Q: The target is flavin reductase from Streptomyces: MTVHATAAEPVTASLLRTTARCLPTGVTVVTSGLGPHVHGMTVNSFTTLSLEPPLVSFGVRHDARIRGLVERTGGFVVNVLAAEQTGLARWFANRNRPLGAESFTEVRTEGEPVTGGVRIAGTVGYFVCRAVRFIELGDHMLVVGLVQECGARENVPQLLFVNGELNAAPARPAERPRVEEQ

The starting binder is a nanobody, numbered sequentially along its chain: QVQLVESGGALVQPGGSLRLSCAASGFTDKILNNRWYRQAPGKEREWVAGIFVAEGYTSYEDSVKGRFTISRDDARNTVYLQMNSLKPEDTAVYYCAALAFSRGSRGGVYDYWGQGTQVTVSS

Folding the sequences together gives this model.
Amino acid sequence: MTVHATAAEPVTASLLRTTARCLPTGVTVVTSGLGPHVHGMTVNSFTTLSLEPPLVSFGVRHDARIRGLVERTGGFVVNVLAAEQTGLARWFANRNRPLGAESFTEVRTEGEPVTGGVRIAGTVGYFVCRAVRFIELGDHMLVVGLVQECGARENVPQLLFVNGELNAAPARPAERPRVEEQ
Amino acid sequence: QVQLVESGGALVQPGGSLRLSCAASGFTDKILNNRWYRQAPGKEREWVAGIFVAEGYTSYEDSVKGRFTISRDDARNTVYLQMNSLKPEDTAVYYCAALAFSRGSRGGVYDYWGQGTQVTVSS
């Protein structure tokens, strides 16, 4: 029996999206913009690309507001959300949220890098980045950042996105030292 | 040692065109992006256009989109801003900037700026 004896159905956007939900991801809020123009957007496509130089990336639709802000400021912050921050994840995914600084009225922040964006308080970790590449890929842009500063908090459960749901990550054993691969 | 030098600023009538150049010298590593900014009297400096060198990706401030074009000559390590359909509101000192690695004792990626060139759009 060969499946190739029949024409394969085209992959629809719905099928791709549904299938992609099987892959667990972290949840981030990417922020950019300066002062009254600050903007944040929930992103689950964040990934690390390179250790030397230290590169990260995330994907956005061509029409996302964050894209224009990163173009203008040259920088962005990736805020890795904690399990207790489900509300922030939903807020920055809400298309009806206020524009600009008003969307941060109830958001506690820890820093405002000169190149734009904010560090959100209480996160598991953060990456302060300069934008170094914009790559058009179909209906999205891949934004590549060079990490200028980053940090993480120990023993804070991460927020996960899997099967269309937001869930807490299991607590990491505090007694086991990390082993990093080169 | 590294240097960015703008040129091409001039007085021009509304509706006219002008091409600015920004020549880079002394860079030992590849420039990652080039940008143009402008500052009108009494105003904050504002971003105008950018180009990311690897893909040639360009972006523009809304008020100049369709009128200005950023481009780059890799062989001459020079970035250009072609400005068409100029308006009095485009009057400003135009600055070029580059993001590049520094190989000095500090290492890392840094912004470098030119001295600026004056563009005046006046009848």

A: Every structure and binding outcome here comes from computation rather than experiment.

Q: How would the first swap, G107S, change the binder's engagement with the target?

A: It leaves predicted engagement about unchanged. Neither glycine nor serine at this CDR3 position keeps up a contact with the target. The starting design remains the template, the best design so far, on which the next step builds.

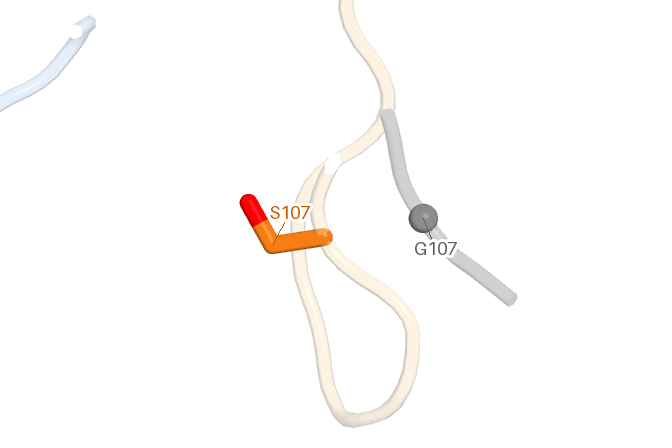
G107S is shown with the old residue gray and the new one orange; target residues, otherwise blue, are too distant to appear. In every panel, a dashed line is a polar contact in that particular model; the discussion ignores those that don't recur across predictions.

Q: Is binding worse or better with G107S and V109A together?

A: Better, by prediction, and both swaps enter the template. In CDR3, V109 rests against target L146, whereas A109 makes a backbone hydrogen bond to target Q148. Binder N33 also gains a hydrogen bond to the backbone of target A131. Since G107S alone changes little, V109A probably accounts for the gain.

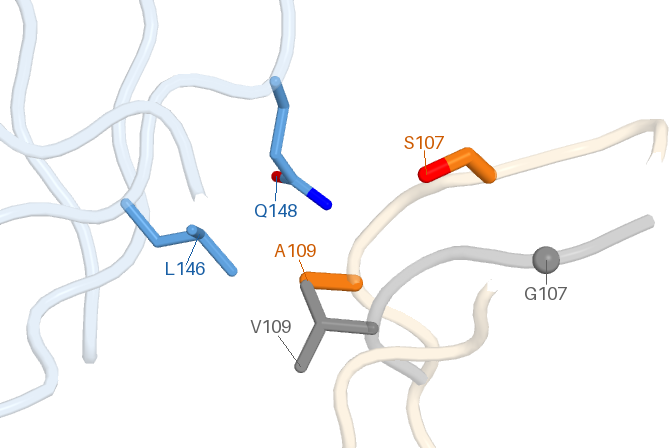
V109A and G107S are shown with target L146 and Q148.

Q: Is binding diminished in the variant with R35Q and F52H?

A: Yes, predicted binding is greatly diminished. In the template, CDR1's R35 sits near the like charge of target R130, and CDR2's F52 lies across the target strand from A131 to F134. The variant cannot be placed reliably, so its contacts are unknown, and this step cannot divide the blame between the swaps.

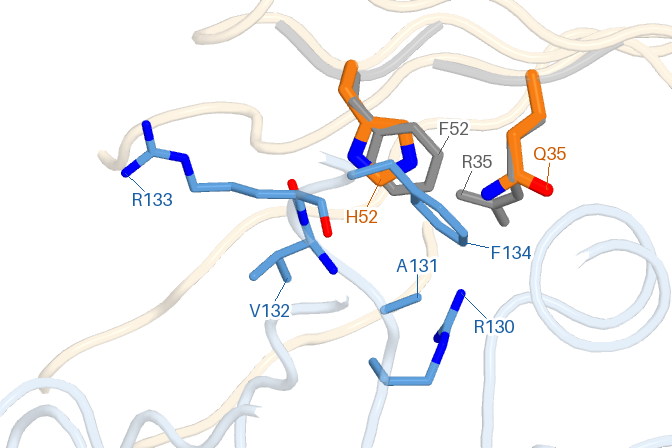
F52H and R35Q are laid onto the earlier pose, beside target R130 through F134.

Q: With F52P, does the binder become less sticky toward the target?

A: Yes, it is predicted to be far less sticky. Of the target stretch that phenylalanine covers, proline touches only R133. Binder E55 also loses its salt bridge to target R133 and its packing there and on I135. New contacts from binder L32, N33 and E55 do not compensate, suggesting that proline's small ring cannot replace a broad aromatic face.

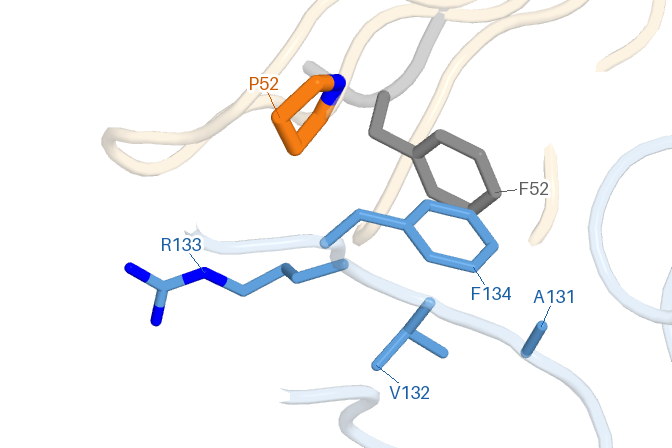
F52P is shown with target A131, V132, R133 and F134.

Q: Which better describes the Y57V variant: a stronger binder than the template, or a weaker one?

A: A much weaker one, as modelled. CDR2's Y57 hydrogen-bonds to target R67 and E71 while nestling against E71, F134 and M141. Valine, short and without a hydroxyl, keeps only the F134 contact, which probably explains the drop. Binder N33 also loses its bond to target A131, and binder W47 its contact with target E71.

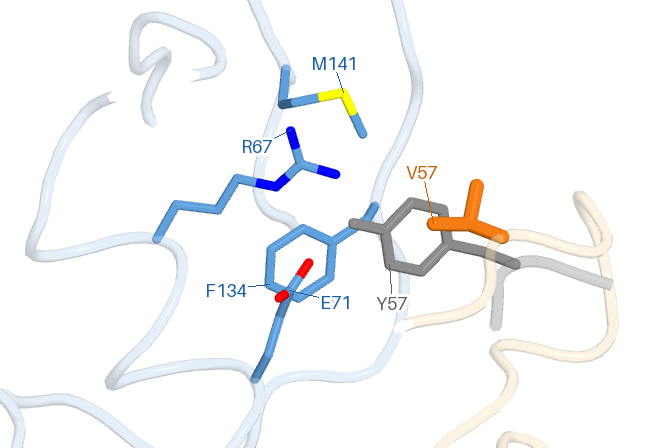
Y57V is shown with target R67, E71, F134 and M141.

Q: Evaluate F52Q: better binder, worse binder, or equivalent?

A: A far worse binder, by prediction. Phenylalanine's fit along target A131 to F134 gives way to a complex too uncertain to interpret. A flexible, polar amide is plausibly a poor cover for that largely nonpolar patch, and the template keeps F52.

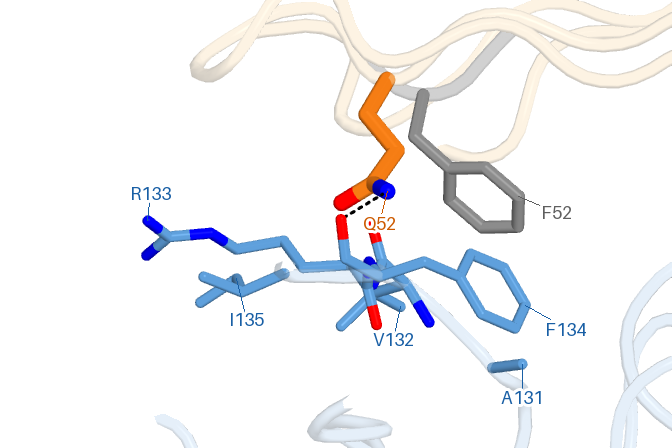
F52Q is shown with target A131 through I135.

Q: How would F101Y change engagement with the target?

A: It strengthens predicted engagement and joins the template. CDR3's F101 sits against target P53 and L146. Tyrosine preserves both contacts, adds target P54, and hydrogen-bonds to target E52. The site seems to suit a ring that can lie against prolines while offering a hydroxyl to the neighbouring acid.

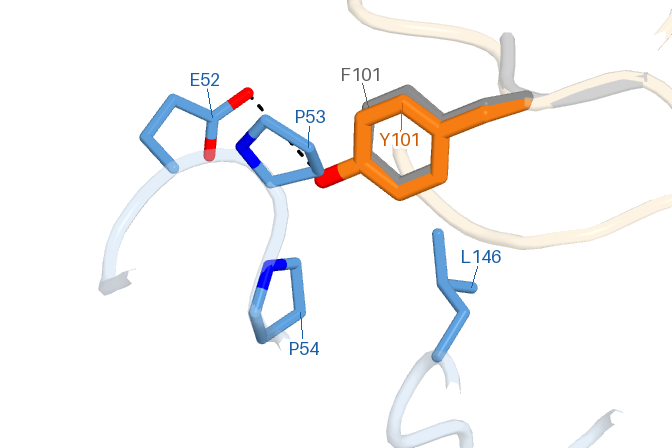
F101Y is shown with target E52, P53, P54 and L146.

Q: Is binding worse or better with Y101A?

A: Far worse, as computed. Alanine holds none of tyrosine's contacts with target E52, P53, P54 and L146, presumably because a methyl group cannot reach. Binder R103 also loses a salt bridge to target E52, and binder N33 and F52 both let go of target A131. The ring may therefore steady more than its own corner.

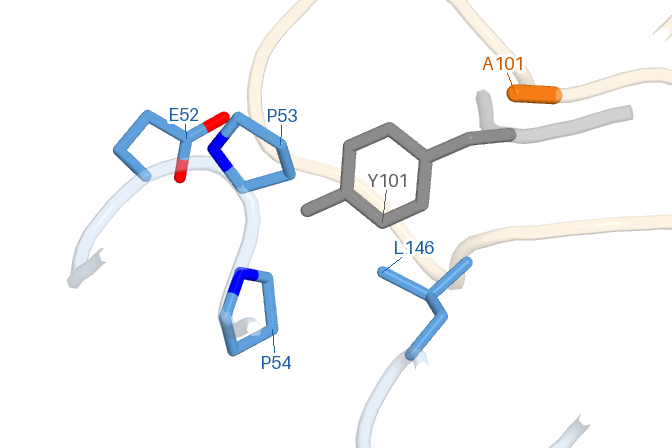
Y101A is shown with target E52, P53, P54 and L146.

Q: Is binding diminished in the N33V variant?

A: No, predicted binding is enhanced, and V33 is carried forward. This CDR1 position trades its hydrogen bond to the backbone of target A131 for nonpolar contact with target V132. Meanwhile, binder R35 is no longer close to target R130 and bonds to the backbone of target E71 and R72. Both the valine packing and the relief of charge repulsion could contribute.

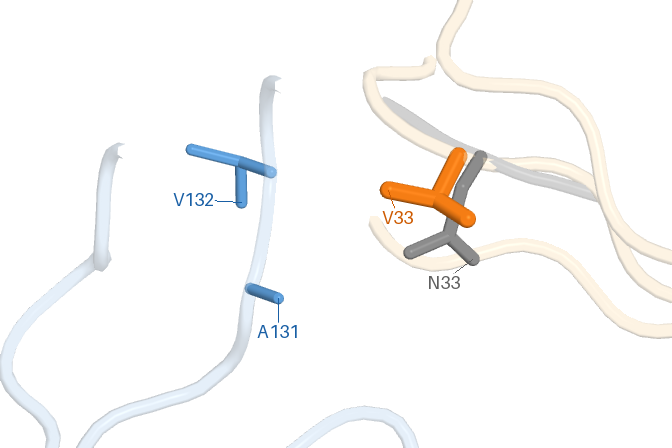
N33V is shown with target A131 and V132.

Q: Does F52M make the binder less sticky?

A: Yes, far less sticky in the prediction. The binder adopts a different pose, with methionine against target W91 and E106 instead of the A131 to F134 strand. Methionine is hydrophobic too, so the original arrangement may depend on phenylalanine's flat, rigid shape.

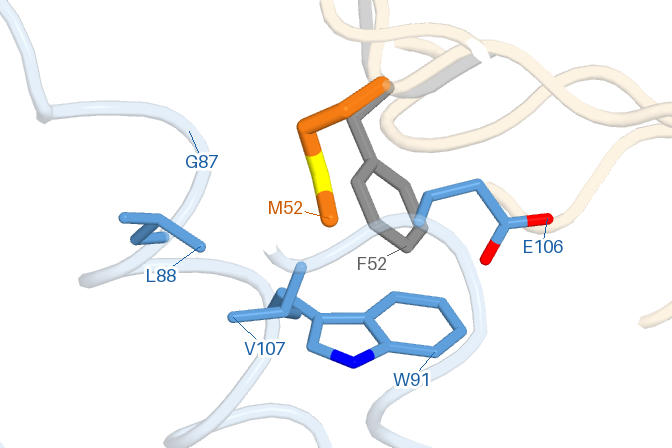
F52M is shown with the old binder laid onto the new pose, near target G87, L88, W91, E106 and V107.

Q: Is the variant with R35Q and E55T a stronger binder than the template, or a weaker one?

A: A much weaker one is predicted. Glutamine only grazes target E71, giving up arginine's backbone bonds to E71 and R72. In CDR2, E55 lies against target R133 and F134, forming a salt bridge with the first and bonding to the backbone of the second; threonine merely brushes F134 and I135. Both swaps remove charge and reach, and either or both could be responsible.

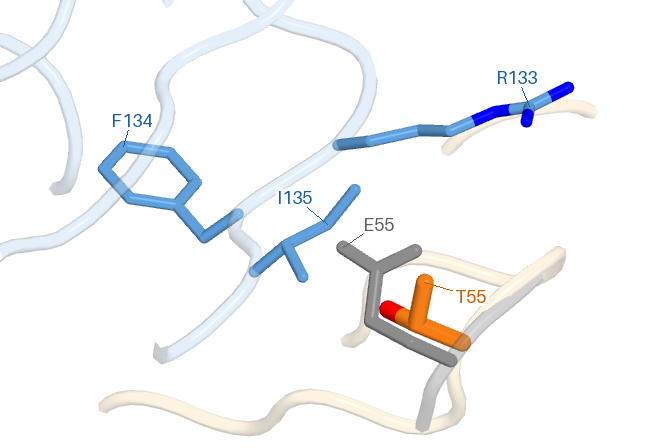
E55T is shown with target R133, F134 and I135.

Q: Evaluate Y57W: better, worse, or equivalent?

A: A far worse binder, as modelled. Tryptophan still meets target E71, F134 and M141, but tyrosine's hydrogen bonds to R67 and E71 disappear. Valine loses those bonds too, which suggests that the hydroxyl matters and aromatic bulk alone is insufficient.

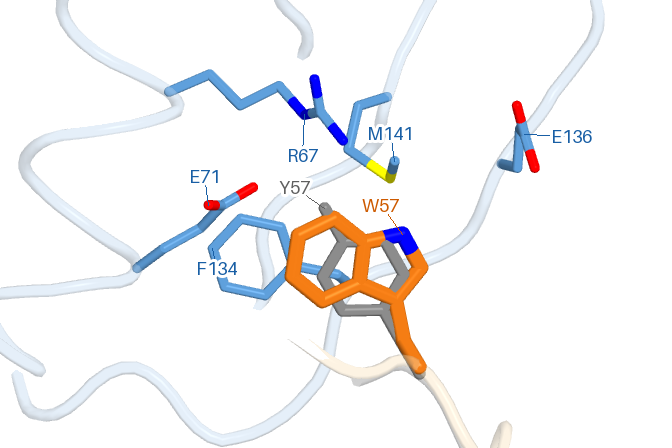
Y57W is shown with target R67, E71, F134, E136 and M141.

Q: How would V33Y with R35Y change engagement?

A: The pair sharply weakens predicted engagement. In the template, V33 touches target V132 and R35 bonds to the backbone of target E71 and R72. No trustworthy arrangement emerges for the variant. Two large rings might crowd this part of the interface, but there are no contacts to confirm that.

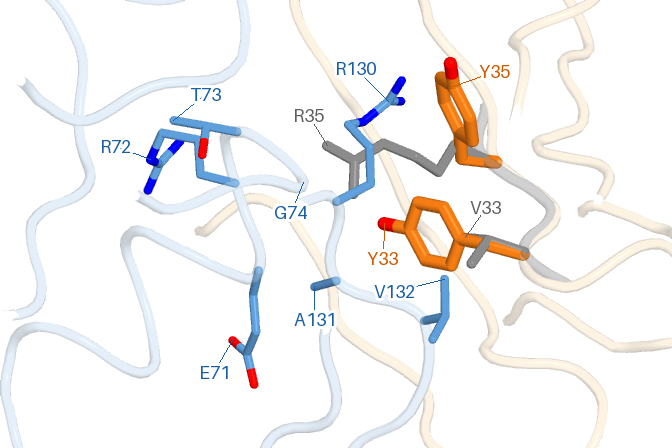
R35Y and V33Y are laid onto the earlier pose, near target E71 through G74 and R130 through V132.

Q: Is binding worse or better with R35Y and D111Y?

A: Far worse, by prediction. Y35 only skims target G74 and A131, without arginine's backbone bonds. In CDR3, D111 forms a salt bridge with target R130, whereas uncharged tyrosine simply leans on it. Binder E55 also stops packing against target R133. This step alone cannot separate the two swaps.

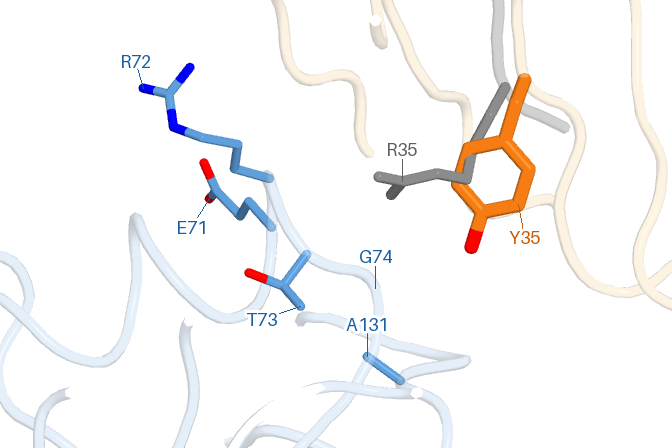
R35Y is shown with target E71 through G74 and A131.

Q: Is binding diminished with R35Y alone?

A: Yes, predicted binding is diminished. Tyrosine hydrogen-bonds to target R130, but that apparently does not repay the lost backbone bonds to E71 and R72, and binder E55 again loses its packing against target R133. The drop is smaller than in the previous step, implying that D111Y adds its own cost there, probably through the lost salt bridge.

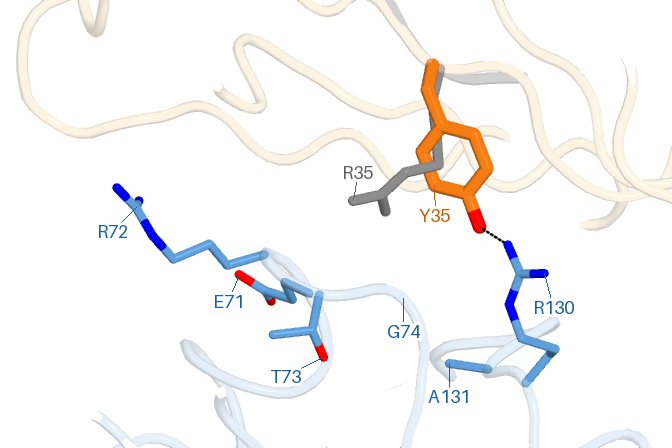
R35Y is shown with target E71 through G74, R130 and A131.

Q: With A109I, does the binder become less sticky?

A: No, it is predicted to be about equally sticky, so the template keeps A109. Alanine now makes only glancing contact with target L146 and Q148, while isoleucine settles against both and against R130. Binder Y57, however, loses its packing on target E71, which may offset the gain.

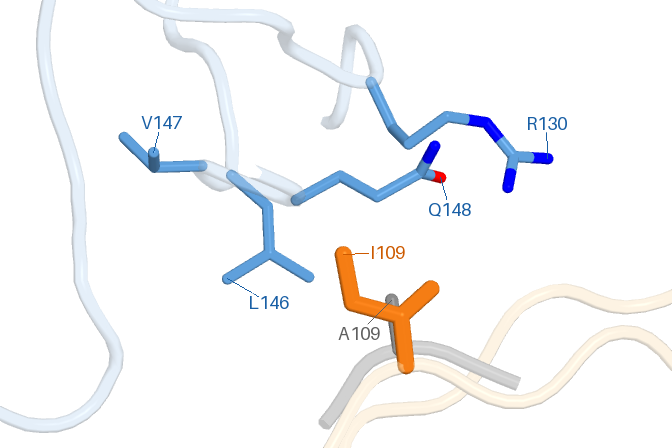
A109I is shown with target R130, L146, V147 and Q148.

Q: Which design is best overall?

A: The one carrying N33V, F101Y, G107S and V109A, with G107S probably a passenger. It is predicted to bind far better than the start, with a confidently modelled interface: QVQLVESGGALVQPGGSLRLSCAASGFTDKILVNRWYRQAPGKEREWVAGIFVAEGYTSYEDSVKGRFTISRDDARNTVYLQMNSLKPEDTAVYYCAALAYSRGSRSGAYDYWGQGTQVTVSS

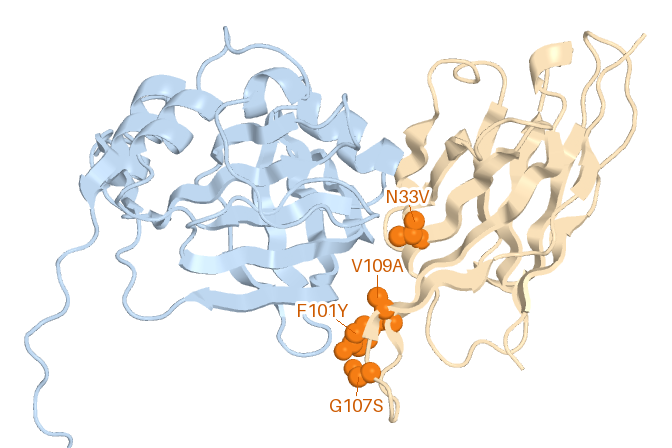
The final complex shows the target in pale blue and the binder in pale orange, with side chains that differ from the start as orange spheres.

Q: What does this target want from a binder?

A: The predictions favor three aromatic anchors on the binder. Phenylalanine at 52 covers the target's A131 to F134 strand. Tyrosine at 57 combines packing with hydrogen bonds to target R67 and E71, and tyrosine at 101 lies against target P53, P54 and L146 while bonding to E52.

Around these, they favor valine at binder position 33 against target V132, and arginine at 35 reaching the backbone of target E71 and R72. Binder acids E55 and D111, facing target R133 and R130, look worth keeping, though the evidence comes from paired swaps. Binder position 107 tolerates glycine or serine, and 109 alanine or isoleucine.

The predictions argue against replacing the ring at 52, shrinking 57 or 101, or trading well-placed hydrogen bonds for aromatic bulk, as with tryptophan at 57 or tyrosine at 35.